# Mutating a nanobody against a BolA family protein

The target is a BolA family transcriptional regulator from Gammaproteobacteria, or possibly one domain of it.

Target sequence: MNSRIDIIEQILRQELNIHELIIEDEGHLHKGHKPAKEGKMHLRISIVSDDFIDSSPIQRHQIIYSLLAEFLKDELHALSLELKTIEEMGVD

Starting nanobody: QVQLAESGGGLVQAGGSLRLSCAASGRSLSSYTMGWFRQAPGKERDFVAGIKRVLGNTYYADSVKGRFTITRDNYKNTLYLQMDSLKPEDTAVYYCKGLGLGLDTKRLEDVWGQGTLVTVSS

Co-folded model of the target and the binder:
């Protein structure tokens, strides 16, 4: 345990009641080599949680950025988010 | 490192009120999920109230719901517990707790204050 991804998951689950969580390392999709050289992560995070029901799409992003602020400073180069409620899971 | 210092405990008669304060130094309370716990003599430390770090919603043990209110003032870097309608069974040492990422360890860690005694007389 104690990988950076495991700690990110702990932070998210501590704050949110999560019905579904997918964290993908997308480092191979970034065109530059700087994130790998610096050891920074490129993550795609998908979350299904009814804690988002009263939040706009912008507010949902702000919640996640606030939760991961320490990682955004030094550990994450890029962060892609998909943030939905249970009702929104089947909607494209 | 965050340092937590509780104050505001004391002796109060049943039905009375107290407000506990937890002053934080070293780091902002906004970096922590904050809560209050209490330990009565001979008992384990029990959850009392908490406030989410980012969502800001509050949650309470059933035994205090409706009587206690947790609030957070990020400007003063202080957590509060307003305790109303106090009962003798509320007698305990009250502790402030923060849960957050240890900057050196990169792990979620608990930080506790020293505690403040609340005694509710009948």
């Amino acid at each position: 345990m104690n990988s950076r991804i495991d700690i990110i998951e702990q932070i998210l689950r501590q704050e949110l009641n999560i019905h579904e969580l997918i964290i993908e390392d997308e480092g191979h999709l970034h065109k530059g080599h700087k994130p790998a050289k610096e050891g920074k992560m490129h993550l795609r995070i998908s979350i299904v949680s009814d804690d988002f029901i009263d939040s706009s799409p912008i507010q949902r992003h702000q919640i996640i950025y606030s939760l991961l602020a320490e990682f955004l400073k030094d550990e994450l180069h890029a962060l892609s988010l998909e943030l939905k409620t249970i009702e929104e899971m089947g909607v494209d | 490192q965050v340092q937590l210092a509780e104050s505001g405990g004391g002796l109060v008669q049943a039905g009375g009120s107290l407000r506990l304060s937890c002053a934080a130094s070293g780091r902002s309370l906004s970096s922590y999920t904050m809560g209050w716990f209490r330990q009565a003599p001979g008992k384990e430390r029990d959850f009392v109230a908490g406030i989410k770090r980012v969502l800001g919603n509050t949650y309470y043990a059933d035994s205090v719901k409706g009587r206690f209110t947790i609030t957070r003032d990020n400007y003063k870097n202080t957590l509060y517990l307003q305790m109303d309608s106090l009962k003798p069974e509320d007698t305990a040492v009250y502790y402030c707790k923060g849960l957050g990422l240890g900057l050196d360890t990169k792990r979620l860690e608990d930080v506790w204050g020293q505690g403040t005694l609340v005694t509710v007389s009948s």

The site is mostly helical, including target residues Q10 to E15 and I63 to F71, with neighbouring loops. All structures and outcomes here come from computation, and none has been checked by experiment.

Residues are numbered sequentially along each chain, with no antibody numbering scheme. Mutations are always in the nanobody, whose binding loops are CDR1, CDR2 and CDR3. Each candidate is built on and compared with the working design, the best so far.

## K52→I and L108→F

K52 in CDR2 hydrogen-bonds to the backbone of target Q14 and lies against E15, while L108 in CDR3 rests on target Q10 and I11. Are K52→I and L108→F together favourable or unfavourable for binding?

Prediction: Strongly unfavourable. No reliable bound structure emerges. Isoleucine cannot make lysine's side-chain hydrogen bond, and phenylalanine may crowd the helix, but either mutation could be responsible.

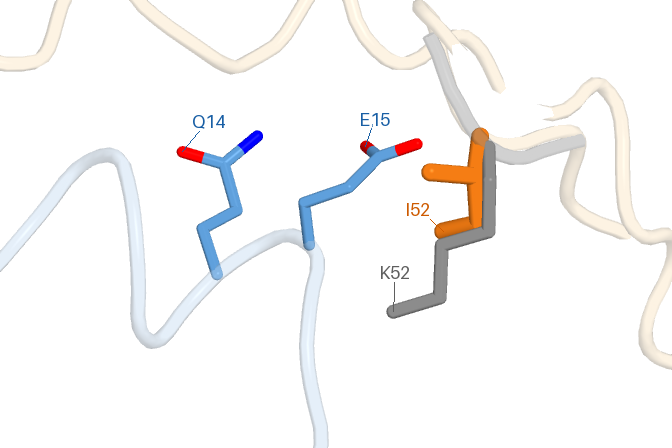
K52→I near target Q14 and E15, laid onto the earlier pose, with the old side chain gray, the new one orange and target residues blue. Dashes in these pictures mark polar contacts in a single prediction; the text follows the consensus of the predictions, so the two can differ.

## S28→T and R107→Y

S28 in CDR1 has no stable partner, and R107 in CDR3 only grazes target I7. Do S28→T and R107→Y bring about stronger binding than the working design's?

Prediction: No, binding is about the same. T28 stays free and Y107 lies against target N2 and I7, while nanobody R53 loses its hydrogen bond to the backbone of target S66. Gain and loss may cancel.

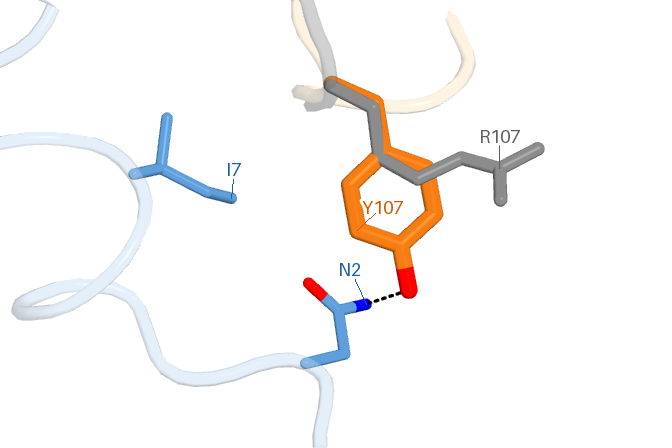
R107→Y with target N2 and I7.

## K106→T

K106 in CDR3 brushes target I7 and E75. Could you tell me whether K106→T tends to improve or spoil binding?

Prediction: It seems to do neither. Threonine only skims target R4 and I7, so the position probably contributes little in this design.

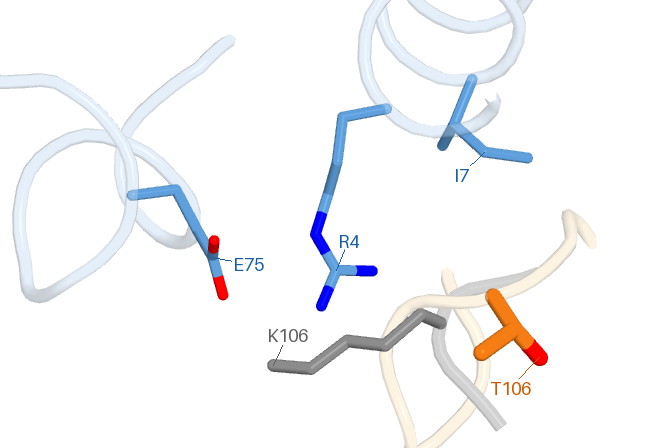
K106→T with target R4, I7 and E75.

## L99→V

L99 in CDR3 leans on target Q14. What is your verdict on L99→V: a help, a hindrance or neither?

Prediction: Neither, really. Valine keeps the contact, and neither hydrocarbon side chain can hydrogen-bond to glutamine's amide, which may be why they perform alike.

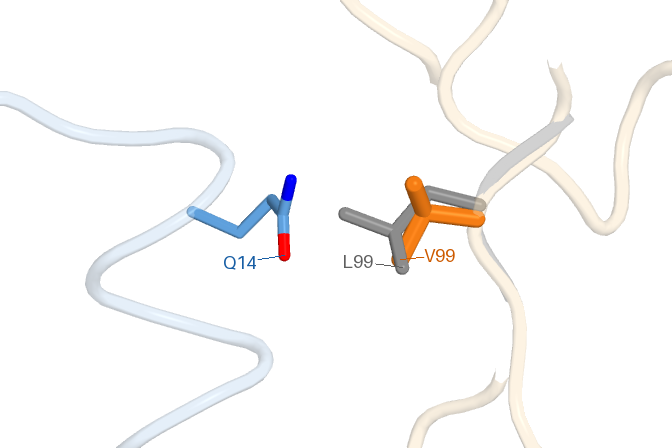
L99→V with target Q14.

## S31→D and R107→Q

S31 in CDR1 makes no lasting contact, and R107 still grazes target I7. Are S31→D and R107→Q favourable or unfavourable for binding?

Prediction: Favourable, and this becomes the working design. Q107 sits against target M1 and I7 and hydrogen-bonds to the backbone of N2. D31 finds no partner, and nanobody R53 loses its bond to target S66. Glutamine's grip on the target's N-terminus is a plausible cause, though the two mutations are not separated.

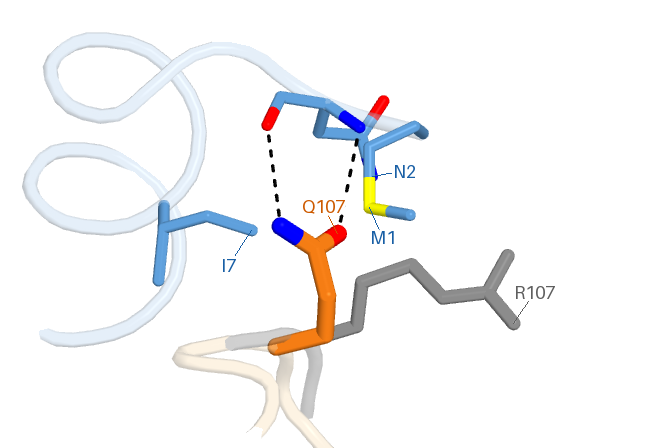
R107→Q with target M1, N2 and I7.

## L55→I

L55 in CDR2 bonds through its backbone to target E15 and nestles against E15, D51 and I63. Does L55→I strengthen binding?

Prediction: No, it roughly matches the working design. Isoleucine keeps the backbone bond and touches target E15, L16 and I63, suggesting that either isomer fits.

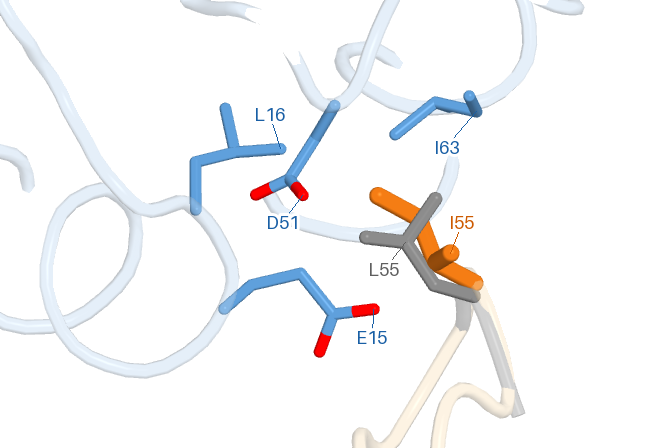
L55→I with target E15, L16, D51 and I63.

## L99→N

L99 still leans on target Q14. Would you say L99→N tends to improve or spoil binding?

Prediction: It tends to improve it, and N99 is carried forward. Asparagine hydrogen-bonds to target Q14, and nanobody T33 now does too. An amide can both donate and accept hydrogen bonds, so it probably suits this glutamine better than leucine or valine does.

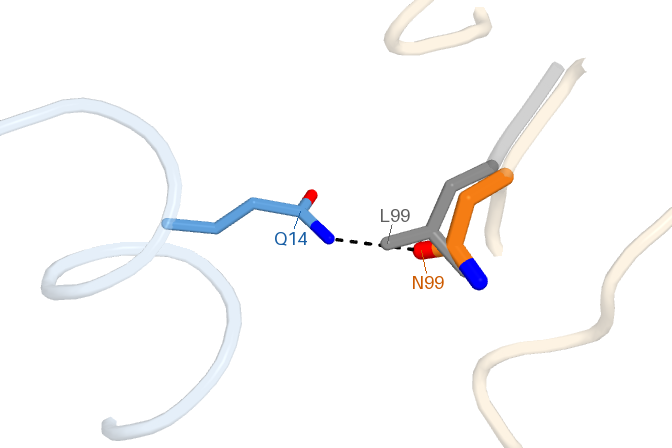
L99→N with target Q14.

## N99→T, D104→E and Q107→L

In CDR3, N99 bonds to target Q14, D104 has no regular partner, and Q107 touches target M1 and I7 and bonds to N2's backbone. Are N99→T, D104→E and Q107→L a help, a hindrance or neither?

Prediction: A hindrance. T99 merely rests on target Q14, L107 keeps only I7, and E104 remains free. The lost hydrogen bonds are the likely cost.

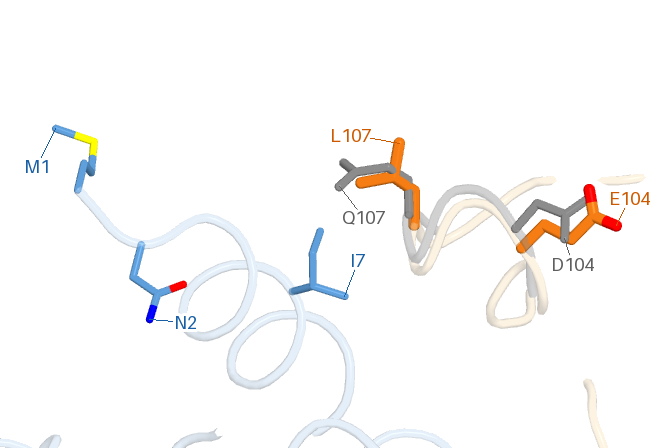
Q107→L and D104→E with target M1, N2 and I7.

## D31→S, D104→E and Q107→L

Neither D31 nor D104 holds the target, whereas Q107 engages its M1, N2 and I7. Is combining D31→S, D104→E and Q107→L favourable or unfavourable?

Prediction: Unfavourable. S31 and E104 make no stable contact, and L107 again touches only target I7. Binding suffers even with N99 retained, which points to the loss of glutamine, although D104→E is also common to both candidates.

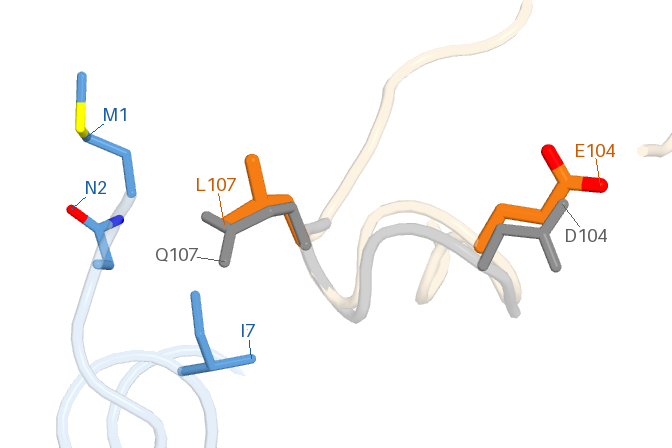
Q107→L and D104→E beside target M1, N2 and I7.

## L55→I, G102→N and T105→N

L55 lies against target E15, D51 and I63, with its backbone bonded to E15, while G102 and T105 in CDR3 have no consistent contacts. Do L55→I, G102→N and T105→N give stronger binding?

Prediction: Yes, stronger binding results, and all three join the working design. I55 keeps leucine's partners and neither asparagine gains one, so the contacts do not explain the improvement. Since L55→I alone looks neutral in an earlier design, an effect on CDR3's shape is possible.

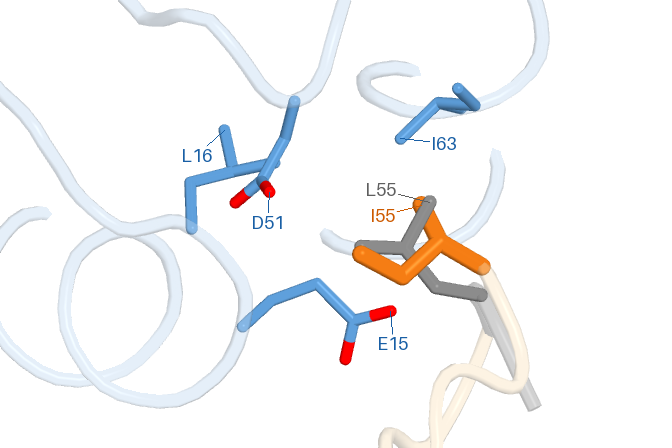
L55→I with target E15, L16, D51 and I63.

## V54→T and I55→T

In CDR2, V54 covers target I63, S66 and L67, and I55 meets target E15, D51 and I63; both backbones bond to E15. Do V54→T and I55→T tend to improve or spoil binding?

Prediction: They tend to spoil it badly. The backbone bonds survive, but both threonines pack against target I63 alone. New hydrogen bonds from nanobody R53 to target S66 and nanobody N57 to target D51 do not compensate. Hydroxyl groups probably suit this partly hydrophobic patch poorly.

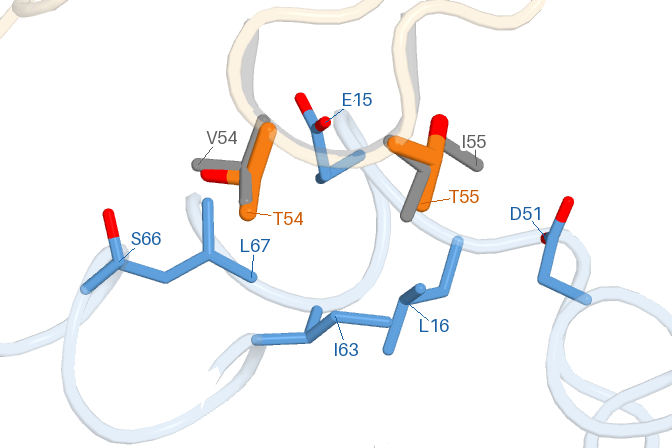
V54→T and I55→T with target E15, L16, D51, I63, S66 and L67.

## R53→L

R53 in CDR2 lies along target L67 and hydrogen-bonds to its backbone, while its own backbone bonds to target E15. What is your verdict on R53→L?

Prediction: A hindrance. Only the bond to target E15 remains. Arginine's reach and hydrogen-bonding tip appear necessary for engaging L67.

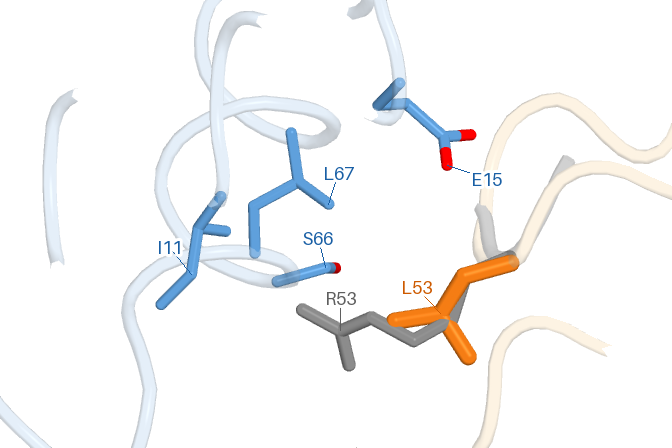
R53→L with target I11, E15, S66 and L67.

## T33→A and V54→K

T33 in CDR1 bonds to target Q14, and V54 covers target I63, S66 and L67. Are T33→A and V54→K favourable or unfavourable?

Prediction: Unfavourable. A33 loses contact, and K54 keeps its backbone bond and its contacts with target S66 and L67 but leaves I63. Nanobody R53 shifts its hydrogen bond from target L67 to Q14. Both the missing hydroxyl and a charge beside hydrophobic residues could contribute.

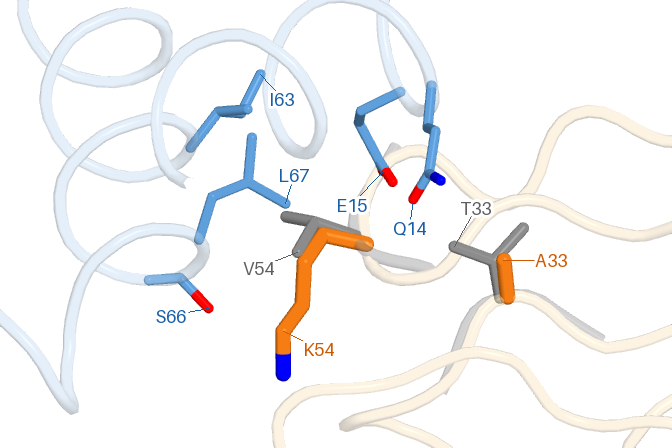
V54→K and T33→A with target Q14, E15, I63, S66 and L67.

## T33→P, V54→S and G56→D

T33 bonds to target Q14, V54 sits on target I63, S66 and L67, and G56 in CDR2 just reaches target E15. Do T33→P, V54→S and G56→D strengthen binding?

Prediction: No, binding weakens greatly, and no dependable pose is found. Proline removes a hydroxyl, serine offers less hydrophobic surface, and aspartate may repel target E15; their shares are unknown.

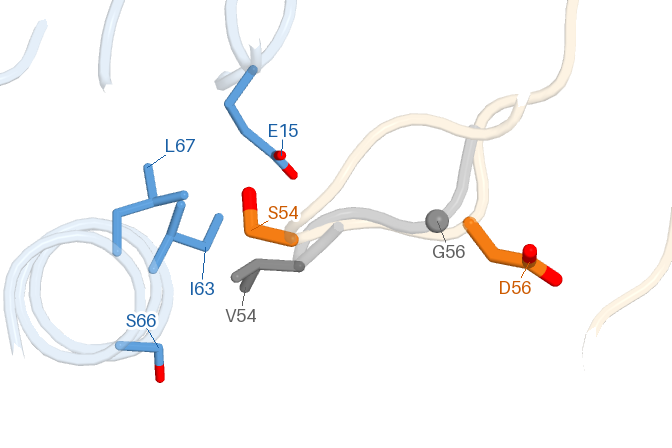
V54→S and G56→D near target E15, I63, S66 and L67, laid onto the earlier pose.

## V54→Y and I55→Y

V54 and I55 flank target I63, and their backbones bond to target E15. Can you say whether V54→Y and I55→Y improve or spoil binding?

Prediction: They spoil it severely. Both rings find packing, and Y55 hydrogen-bonds to target S55, but both backbone bonds to E15 vanish. Nanobody R53 also loses its bond to target L67, while T33, K52 and R53 pick up other contacts. The bulky rings probably push CDR2 out of place.

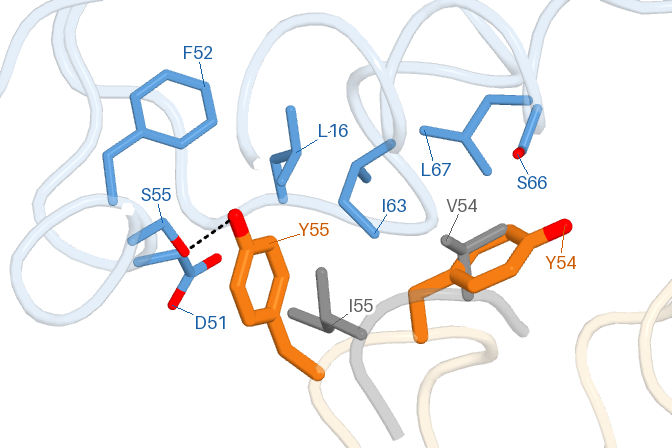
I55→Y and V54→Y with target L16, D51, F52, S55, I63, S66 and L67.

## L108→G

L108 rests on target Q10 and I11. Is L108→G a help, a hindrance or neither?

Prediction: A hindrance. Glycine makes no lasting contact, so the likely cost is lost packing against the helix, perhaps with a looser loop.

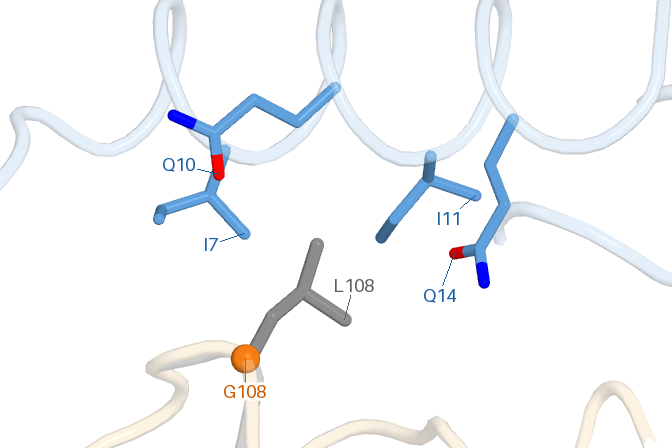
L108→G with target I7, Q10, I11 and Q14.

## K52→Y, R53→Y and Q107→S

K52, R53 and Q107 hydrogen-bond to the target backbone at Q14, L67 and N2, respectively. Are K52→Y, R53→Y and Q107→S favourable or unfavourable?

Prediction: Very unfavourable, with no trustworthy bound structure. Rigid rings and a short serine may be unable to reproduce those bonds, but no single mutation can be blamed.

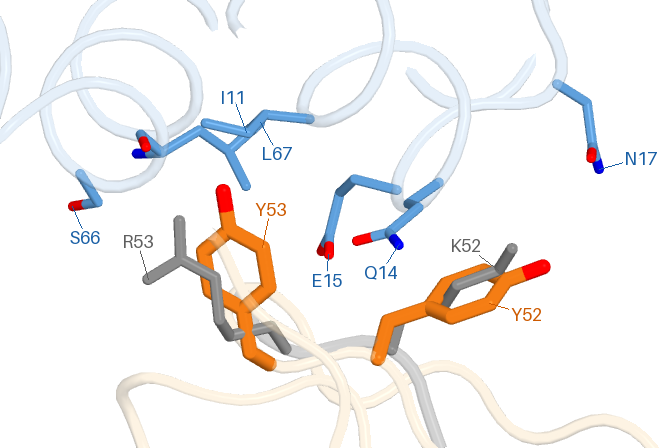
R53→Y and K52→Y near target I11, Q14, E15, N17, S66 and L67, laid onto the earlier pose.

## I55→N and K106→Y

I55 meets target E15, D51 and I63. In the present working design, K106 lies against target E70 and forms salt bridges with D74 and E75. Do I55→N and K106→Y bring stronger binding?

Prediction: No, binding weakens sharply. N55 keeps only a hydrogen bond to target D51, and Y106 touches target F71 and E75 without salt bridges. Nanobody K52 and R53 lose their bonds to target Q14 and L67, and nanobody D31 approaches the like-charged target E70. A disturbed CDR2 and the lost positive charge may both matter.

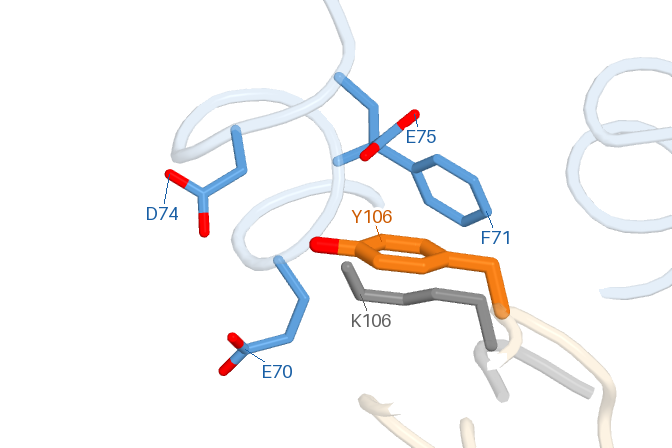
K106→Y with target E70, F71, D74 and E75.

## The final design

The best design carries S31→D, L55→I, L99→N, G102→N, T105→N and R107→Q. It is predicted to bind far better than the start, with moderate confidence in the modelled interface.

Final sequence: QVQLAESGGGLVQAGGSLRLSCAASGRSLSDYTMGWFRQAPGKERDFVAGIKRVIGNTYYADSVKGRFTITRDNYKNTLYLQMDSLKPEDTAVYYCKGNGLNLDNKQLEDVWGQGTLVTVSS

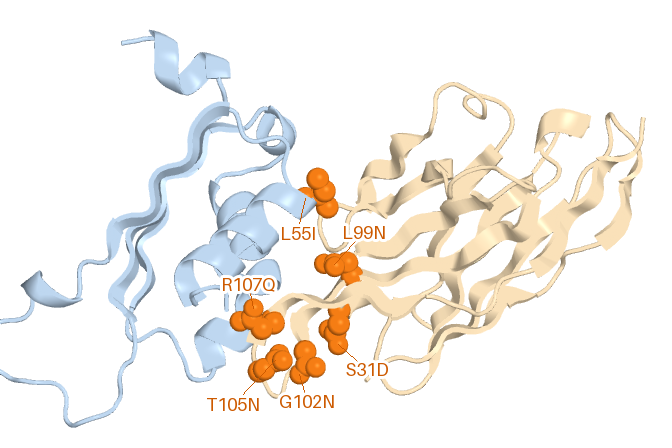
The whole final complex, with the target pale blue, the nanobody pale orange and side chains that differ from the start as orange spheres.

## What this target wants

The predictions favour a CDR2 whose backbone at positions 53 to 55 hydrogen-bonds to target E15. Arginine at 53 reaches target L67, and compact hydrophobic side chains, valine at 54 and isoleucine or leucine at 55, cover target I63. Candidates with polar, charged or aromatic replacements at 54 or 55 all fare worse, though each carries several mutations.

Target Q14 appears to want hydrogen-bonding partners: most clearly asparagine at 99, alongside threonine at 33 and lysine at 52. Leucine at 108 supplies useful packing on target Q10 and I11, and glutamine at 107 probably helps by bonding to target N2.

Nanobody L101 and L103 lie against target E70 but are never varied. Lysine at 106 complements the acidic target D74 and E75 in the final model, although it is dispensable in the starting design. Overall, the predictions argue against trading these hydrogen bonds for packing alone, stripping away hydrophobic contacts, or crowding CDR2 with large rings.